# Design review: a minibinder against a Eubacteriales helix-turn-helix protein

The starting design was a 93-residue minibinder that lay against its target, a helix-turn-helix protein from Eubacteriales, mainly through its second helix. All complexes described here were modeled, and the binding outcomes drawn from them are predictions, not measurements.

Target sequence: MDASKIIKQIMIEKNLTVKDLAEKLEMQPQSLSNKLHRNSFSLNSFIKIIDVLDCDIQIVTRENHKIFK

Starting design: NNMSDSELIALATKKADEVIAEAEASVKAGDTDDDTKEKYADKGDEVANEVQNDGKSGKLADIAQDFYKNFSADSLQKVIDGVKDFKKALQAQ

Modelled complex:
């Protein structure tokens, strides 16, 4: 799983530019662009960004489809 | 922006040295987790952003773009090495 790929896919779905997301994150657009290019997100940063994008993260077990969130 | 390119190079070199010193201290202390790597990668980006935004010559813009293109955050040591390479390129001006 690639954090940058997921973030970009959500941005496309929501019609958000790098500038739009950077404003929401209170960071410079170039810094966000660099992080997206390098895929340099910690888990903590990924969770924060997904929350800013108004999305949930869920873990689903394969055997009995139990959801942890 | 009233800073000459020579003044910008001196300032960016100083900031790059600070990032390197702090990141090396973190390696020595064993603080090399993903949050620490991201922190120092971000600090390196901030220095390169200043060079790109405030530099007047095309050469400084090229140095900042080369940094963005080649910079790796796969480990804290790679972050350190990337900032060192950036500093070396600035000093060659």
């Amino acid at each position: 799983m690639d954090a940058s790929k997921i973030i970009k896919q959500i941005m496309i779905e929501k019609n958000l530019t790098v500038k739009d997301l950077a404003e929401k994150l209170e960071m410079q657009p170039q810094s966000l662009s660099n992080k997206l290019h390098r895929n340099s997100f910690s888990l903590n940063s990924f969770i924060k960004i997904i929350d800013v994008l108004d999305c949930d993260i869920q873990i689903v077990t394969r055997e009995n489809h139990k959801i942890f969130k | 922006n009233n800073m000459s390119d020579s003044e910008l190079i001196a300032l960016a070199t100083k900031k790059a040295d600070e990032v390197i010193a702090e990141a090396e201290a973190s390696v020595k202390a064993g603080d090399t987790d993903d949050d620490t790597k991201e922190k120092y990668a971000d600090k390196g980006d901030e220095v390169a952003n200043e060079v790109q935004n405030d530099g007047k010559s095309g050469k400084l813009a090229d140095i900042a773009q080369d940094f963005y293109k080649n910079f790796s955050a796969d480990s804290l040591q790679k972050v350190i090495d990337g900032v060192k390479d950036f500093k070396k390129a600035l000093q060659a001006q």

Along binder helix 2, Asp34 rested on target Ser42, while Asp35 hydrogen-bonded to target Ser42 and Asn44. Binder Glu38 and Asp42 both formed salt bridges with target Lys35. Binder Asp45 engaged target Asn34 and Arg38, and binder Asn49 hydrogen-bonded to target Ser31. Farther along the binder, Tyr68 in helix 3 leaned on target Gln30 and Asn34, and Phe71, in a loop, lay against target Arg38.

## 1. E38N/D42Y

I'd call E38N/D42Y a heavy loser for predicted binding. The substitutions removed both helix 2 carboxylates that had paired with target Lys35, and the model found no reliable placement for the binder. Leaving that lysine without partners was a plausible cause, though neither substitution could be blamed individually.

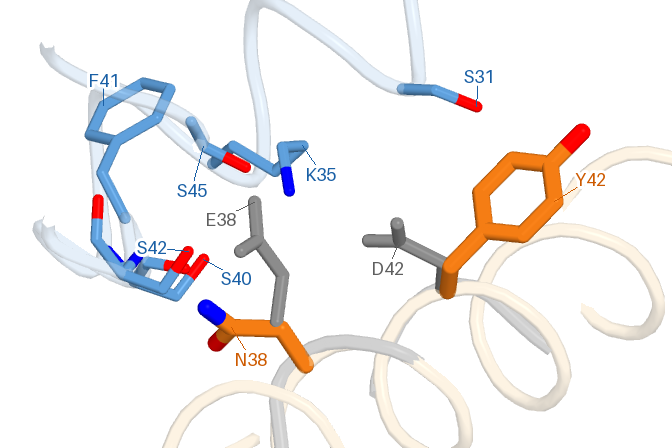
E38N/D42Y laid onto the earlier design's pose near target Lys35 and Ser42, with old side chains gray, new ones orange and target residues blue. Throughout, dashed lines are the polar contacts of just the one model drawn; a bond that most other predictions lack is treated as absent in the text.

## 2. E38Y

From what the model says, E38Y likely diminished binding severely. Besides pairing with target Lys35, binder Glu38 had touched target Phe41 and hydrogen-bonded to Ser45 and to both the side chain and backbone of Ser42. With tyrosine there, no dependable pose emerged. A bulky, neutral ring presumably could not replace a carboxylate serving so many partners.

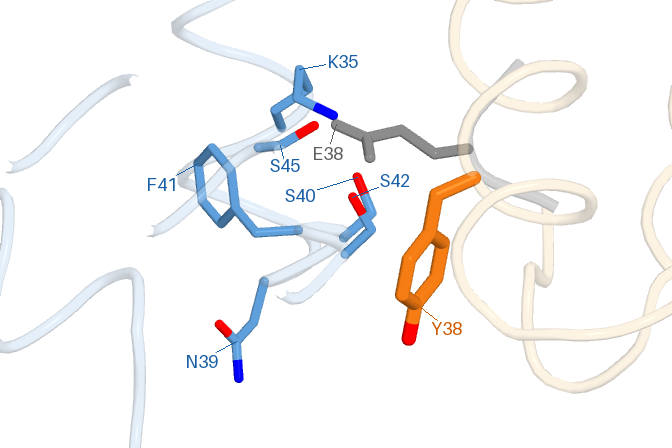
E38Y beside target Lys35, Phe41, Ser42 and Ser45.

## 3. Y68A/F71M

The Y68A/F71M variant was a keeper, predicted to bind better, and became the current lead. Binder position 68 gave up its packing on target Gln30 and Asn34, and its backbone now hydrogen-bonded to target Arg38. Met71 lay against that arginine as phenylalanine had. Binder Asp45 also reached target Ser31, and binder Gln52 bonded to target Gln30. Shedding aromatic bulk may have let helix 2 settle closer, but the two substitutions were not tested separately.

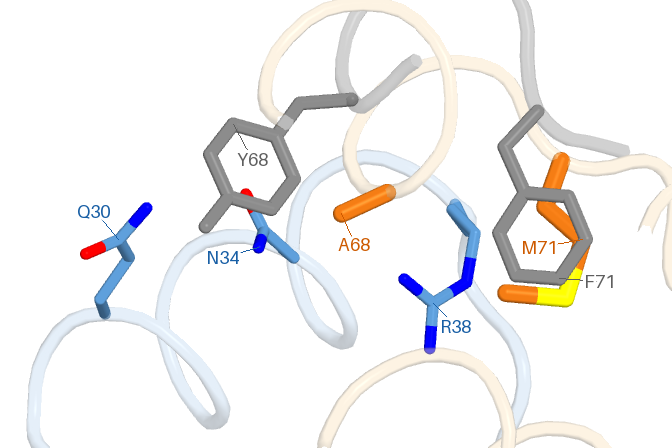
Y68A/F71M with target Gln30, Asn34 and Arg38.

## 4. A73E

I'd call A73E a big winner for predicted binding, and it joined Y68A/F71M in the current lead. Ala73, in a binder loop, had only grazed target Ser40. Glutamate packed against that serine, hydrogen-bonded to it and formed a salt bridge with target Arg38. Its length and charge apparently suited both neighbors. Meanwhile, binder Asp45 shifted its packing from target Ser31 to Asn34.

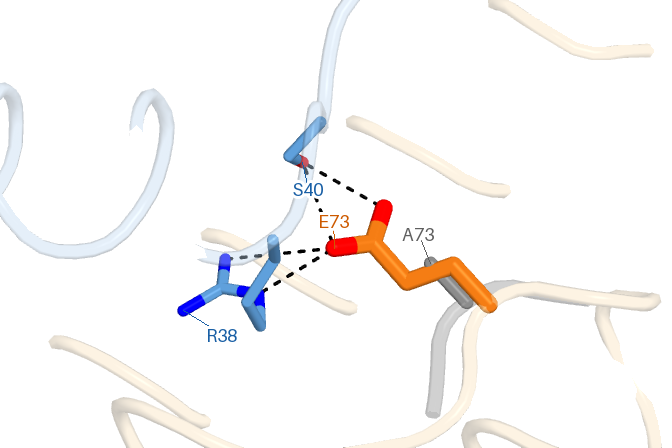
A73E next to target Arg38 and Ser40.

## 5. D74E

From what the model says, D74E likely had no real effect on binding, and it was not kept. Neither acid at this binder loop position made lasting contact with the target. Binder Asp45 stopped packing on target Asn34, at no evident cost.

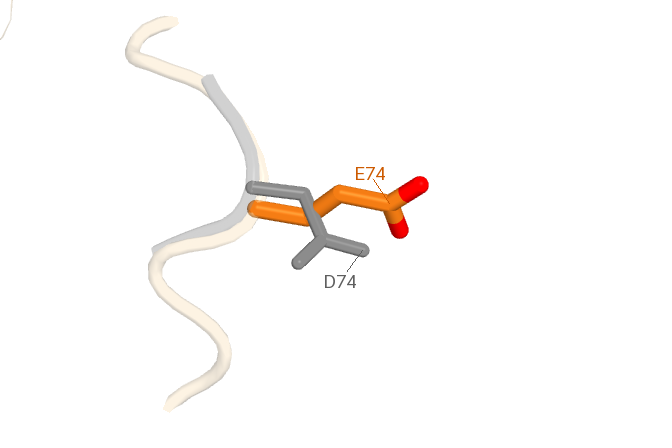
D74E, with no target residue close enough to draw.

## 6. A41Y

The A41Y variant was one to drop, with far worse predicted binding. Like alanine, tyrosine at this helix 2 position only brushed target Arg38 and Ser40. Elsewhere, binder Asp34 lost its contact with target Ser42, Met71 came off target Arg38, and Glu73 lost its hydrogen bond to target Ser40. A new bond from binder Asn53 to target Gln30 did not compensate. The ring probably displaced its neighbors.

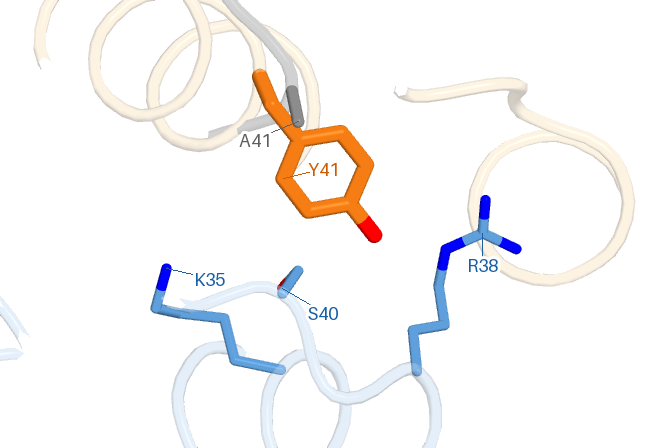
A41Y near target Lys35, Arg38 and Ser40.

## 7. D45Y

I'd call D45Y a loser for predicted binding, by a wide margin. Binder Asp45 had hydrogen-bonded to target Ser31 and Asn34 and paired with the charge of Arg38. Tyrosine touched and hydrogen-bonded to that arginine alone, without a salt bridge. Binder Asp34, Met71 and Glu73 each lost packing, although Asn53 gained a bond to target Gln30. The site seemed to need a compact acid.

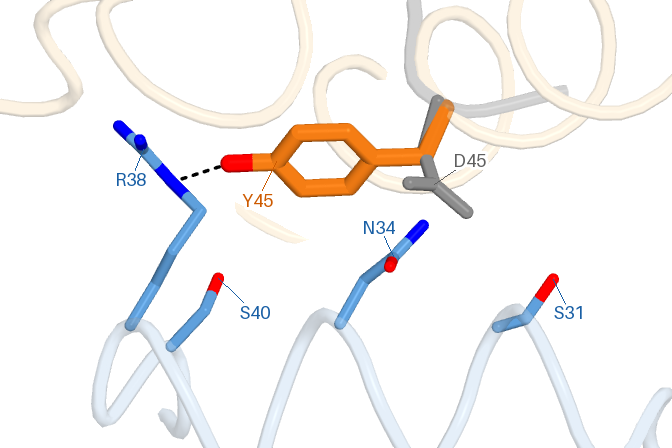
D45Y among target Ser31, Asn34, Arg38 and Ser40.

## 8. D35S

From what the model says, D35S likely weakened binding. Binder Asp35, on helix 2, had hydrogen-bonded to target Ser42 and Asn44 and rested against the latter. Serine scarcely reached either. Although polar, it was probably too short to span them.

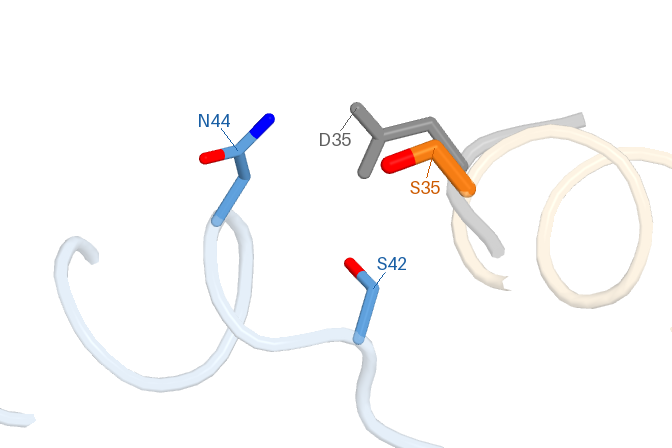
D35S facing target Ser42 and Asn44.

## 9. E38H

The E38H variant was a discard, predicted to bind far worse. The model could not place it with confidence. Histidine can form hydrogen bonds, but it likely matched neither the charge that binder Glu38 offered target Lys35 nor its fit to target Ser42 and Ser45.

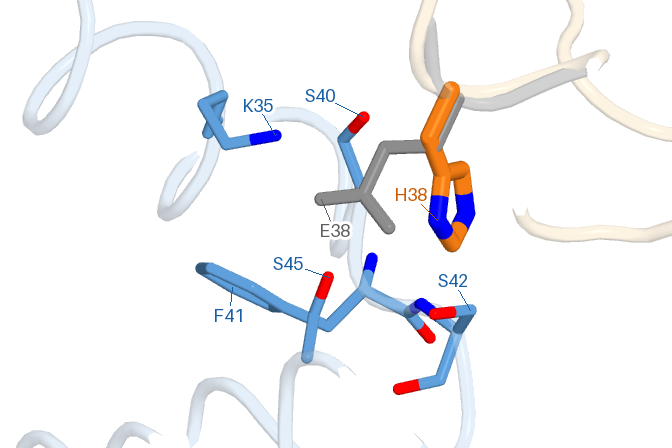
E38H laid onto the earlier design's pose, near target Lys35, Ser42 and Ser45.

## 10. D34A/E38G

I'd call D34A/E38G a major loser for predicted binding. It stripped away two binder side chains that had met target Ser42, and no trustworthy pose remained. Glycine also tends to destabilize helices. Earlier results made the loss of Glu38 the likelier cause, leaving the role of Asp34 unresolved.

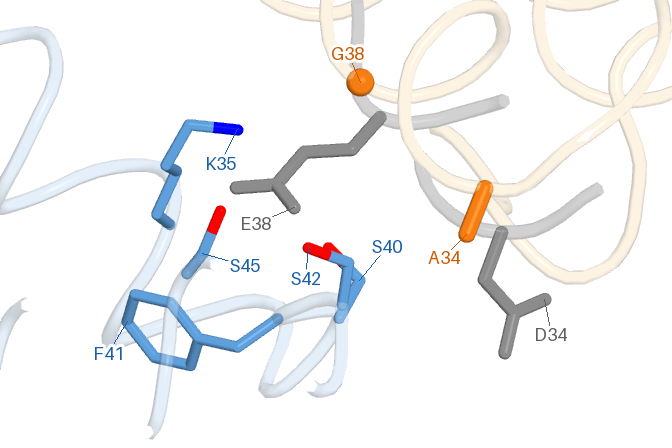
D34A/E38G near target Lys35, Phe41, Ser42 and Ser45.

## 11. D45L

From what the model says, D45L likely reduced binding sharply, and its pose was uncertain. Leucine branches like aspartate but cannot hydrogen-bond through its side chain to target Ser31 and Asn34, or pair with Arg38. Together with the tyrosine result, this suggested that binder position 45 depended on its carboxylate as well as its size.

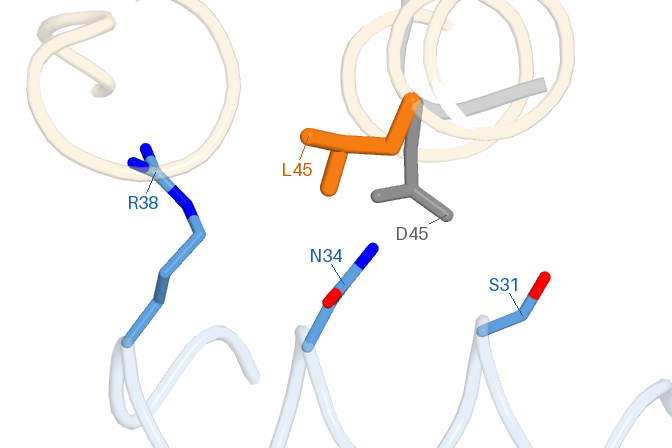
D45L beside target Ser31, Asn34 and Arg38.

## 12. A61K

The A61K variant was a keeper, expected to bind better, and it became the current lead. Neither alanine nor lysine at this helix 3 position held any steady contact with the target. Binder Asn53 gained a hydrogen bond to target Gln30, but that bond had also appeared in much poorer designs, so the contacts did not explain the improvement.

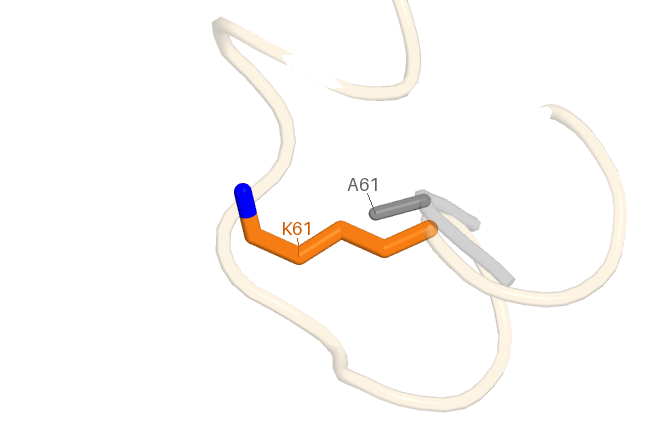
A61K, with no target residue within drawing range.

## 13. D35P/N49D

I'd call D35P/N49D a substantial loser for predicted binding. The model settled on no convincing pose. Proline removed the group that had bonded to target Ser42 and Asn44, and may have distorted helix 2. Binder Asn49 had bonded to target Gln30, Ser31 and Asn34, and aspartate lacks its hydrogen-donating amide. Either substitution could have contributed.

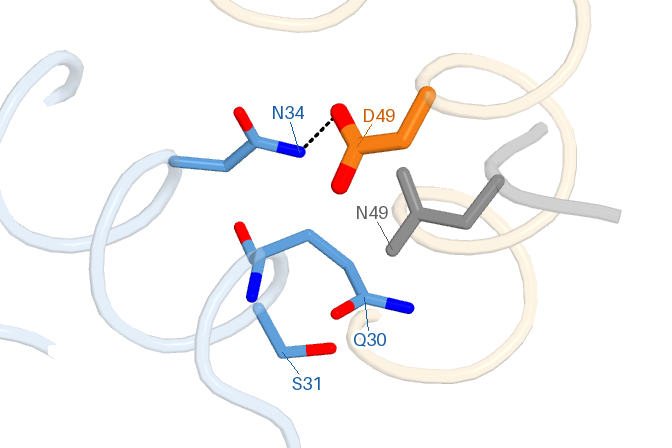
N49D with target Gln30, Ser31 and Asn34.

## 14. Q52I

From what the model says, Q52I likely diminished binding. Binder Gln52, on helix 2, had hydrogen-bonded to target Gln30, which isoleucine only skimmed. The neighboring bond from binder Asn53 also disappeared. This edge of the site appeared to prefer a polar partner.

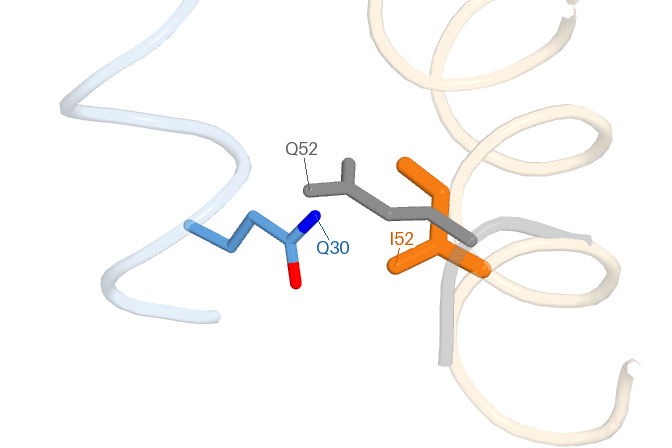
Q52I opposite target Gln30.

## 15. E38D/E73Q

The E38D/E73Q variant was another to drop, with much weaker predicted binding. Binder Asp38 kept the salt bridge to target Lys35 and the bond to Ser45, but no longer reached Ser40, Phe41 or Ser42. Binder Gln73 still contacted target Ser40 and hydrogen-bonded to Arg38, but without a salt bridge. The bond from binder Asn53 to target Gln30 was also lost. Reach at position 38 and charge at 73 may both have mattered, though their effects could not be separated.

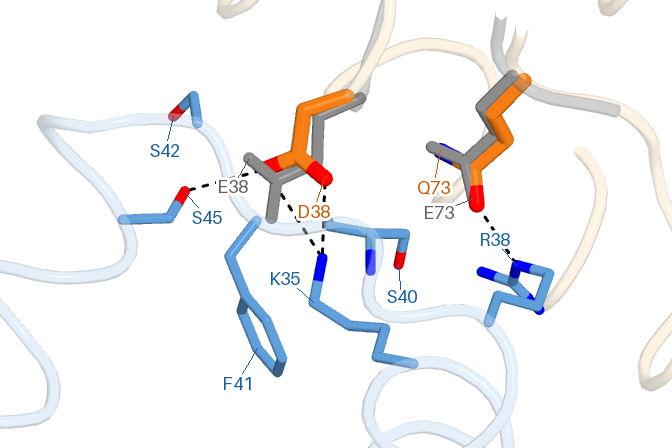
E38D/E73Q with target Lys35, Arg38, Ser40, Phe41, Ser42 and Ser45.

## 16. D66F

I'd call D66F neutral for predicted binding, and it was not carried forward. Neither residue at this helix 3 position engaged the target consistently. Binder Lys69 gained hydrogen bonds to target Ser33 and Asn34, but these brought no discernible benefit.

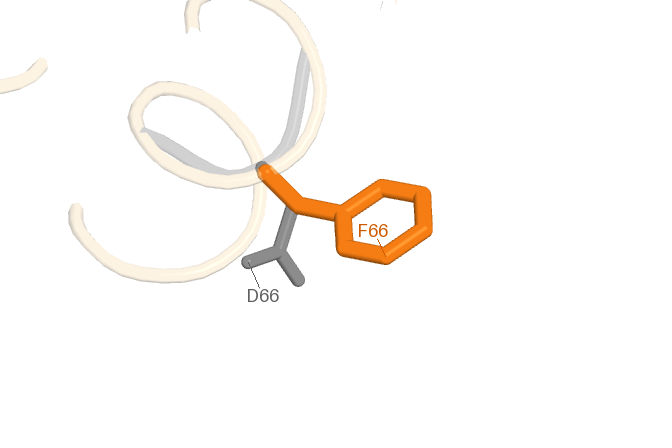
D66F, with no target residue near enough to show.

## What this target wants from a binder

The best design overall came from design 12 and carried A61K/Y68A/F71M/A73E. It was predicted to bind far better than the starting design, with a confidently modeled interface.

Final design: NNMSDSELIALATKKADEVIAEAEASVKAGDTDDDTKEKYADKGDEVANEVQNDGKSGKLKDIAQDFAKNMSEDSLQKVIDGVKDFKKALQAQ

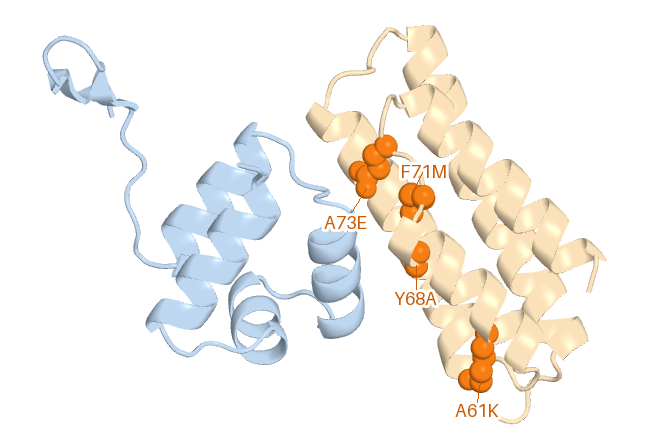
The whole final complex, with the target pale blue, the binder pale orange and side chains that differ from the start as orange spheres.

The predictions favored an acidic, polar face on binder helix 2. Position 38 called for glutamate, long enough to join target Lys35 to Ser42 and Ser45. Position 45 called for aspartate, facing target Asn34 and Arg38, and position 35 for aspartate spanning target Ser42 and Asn44. Binder Gln52 supplied a useful polar partner for target Gln30. Binder Asp34, Asp42 and Asn49 also contacted the target, but were never changed alone.

Beyond that helix, the model favored glutamate at binder position 73, pairing with target Arg38 and bonding to Ser40. Ala68 and Met71 were favored together over the original aromatics, and Lys61 helped for reasons that remained unclear.

The predictions argued against rings at binder positions 38, 41 and 45, hydrophobic replacements at 45 and 52, and a shorter side chain at 35. Positions 66 and 74 tolerated the substitutions tried without gaining from them.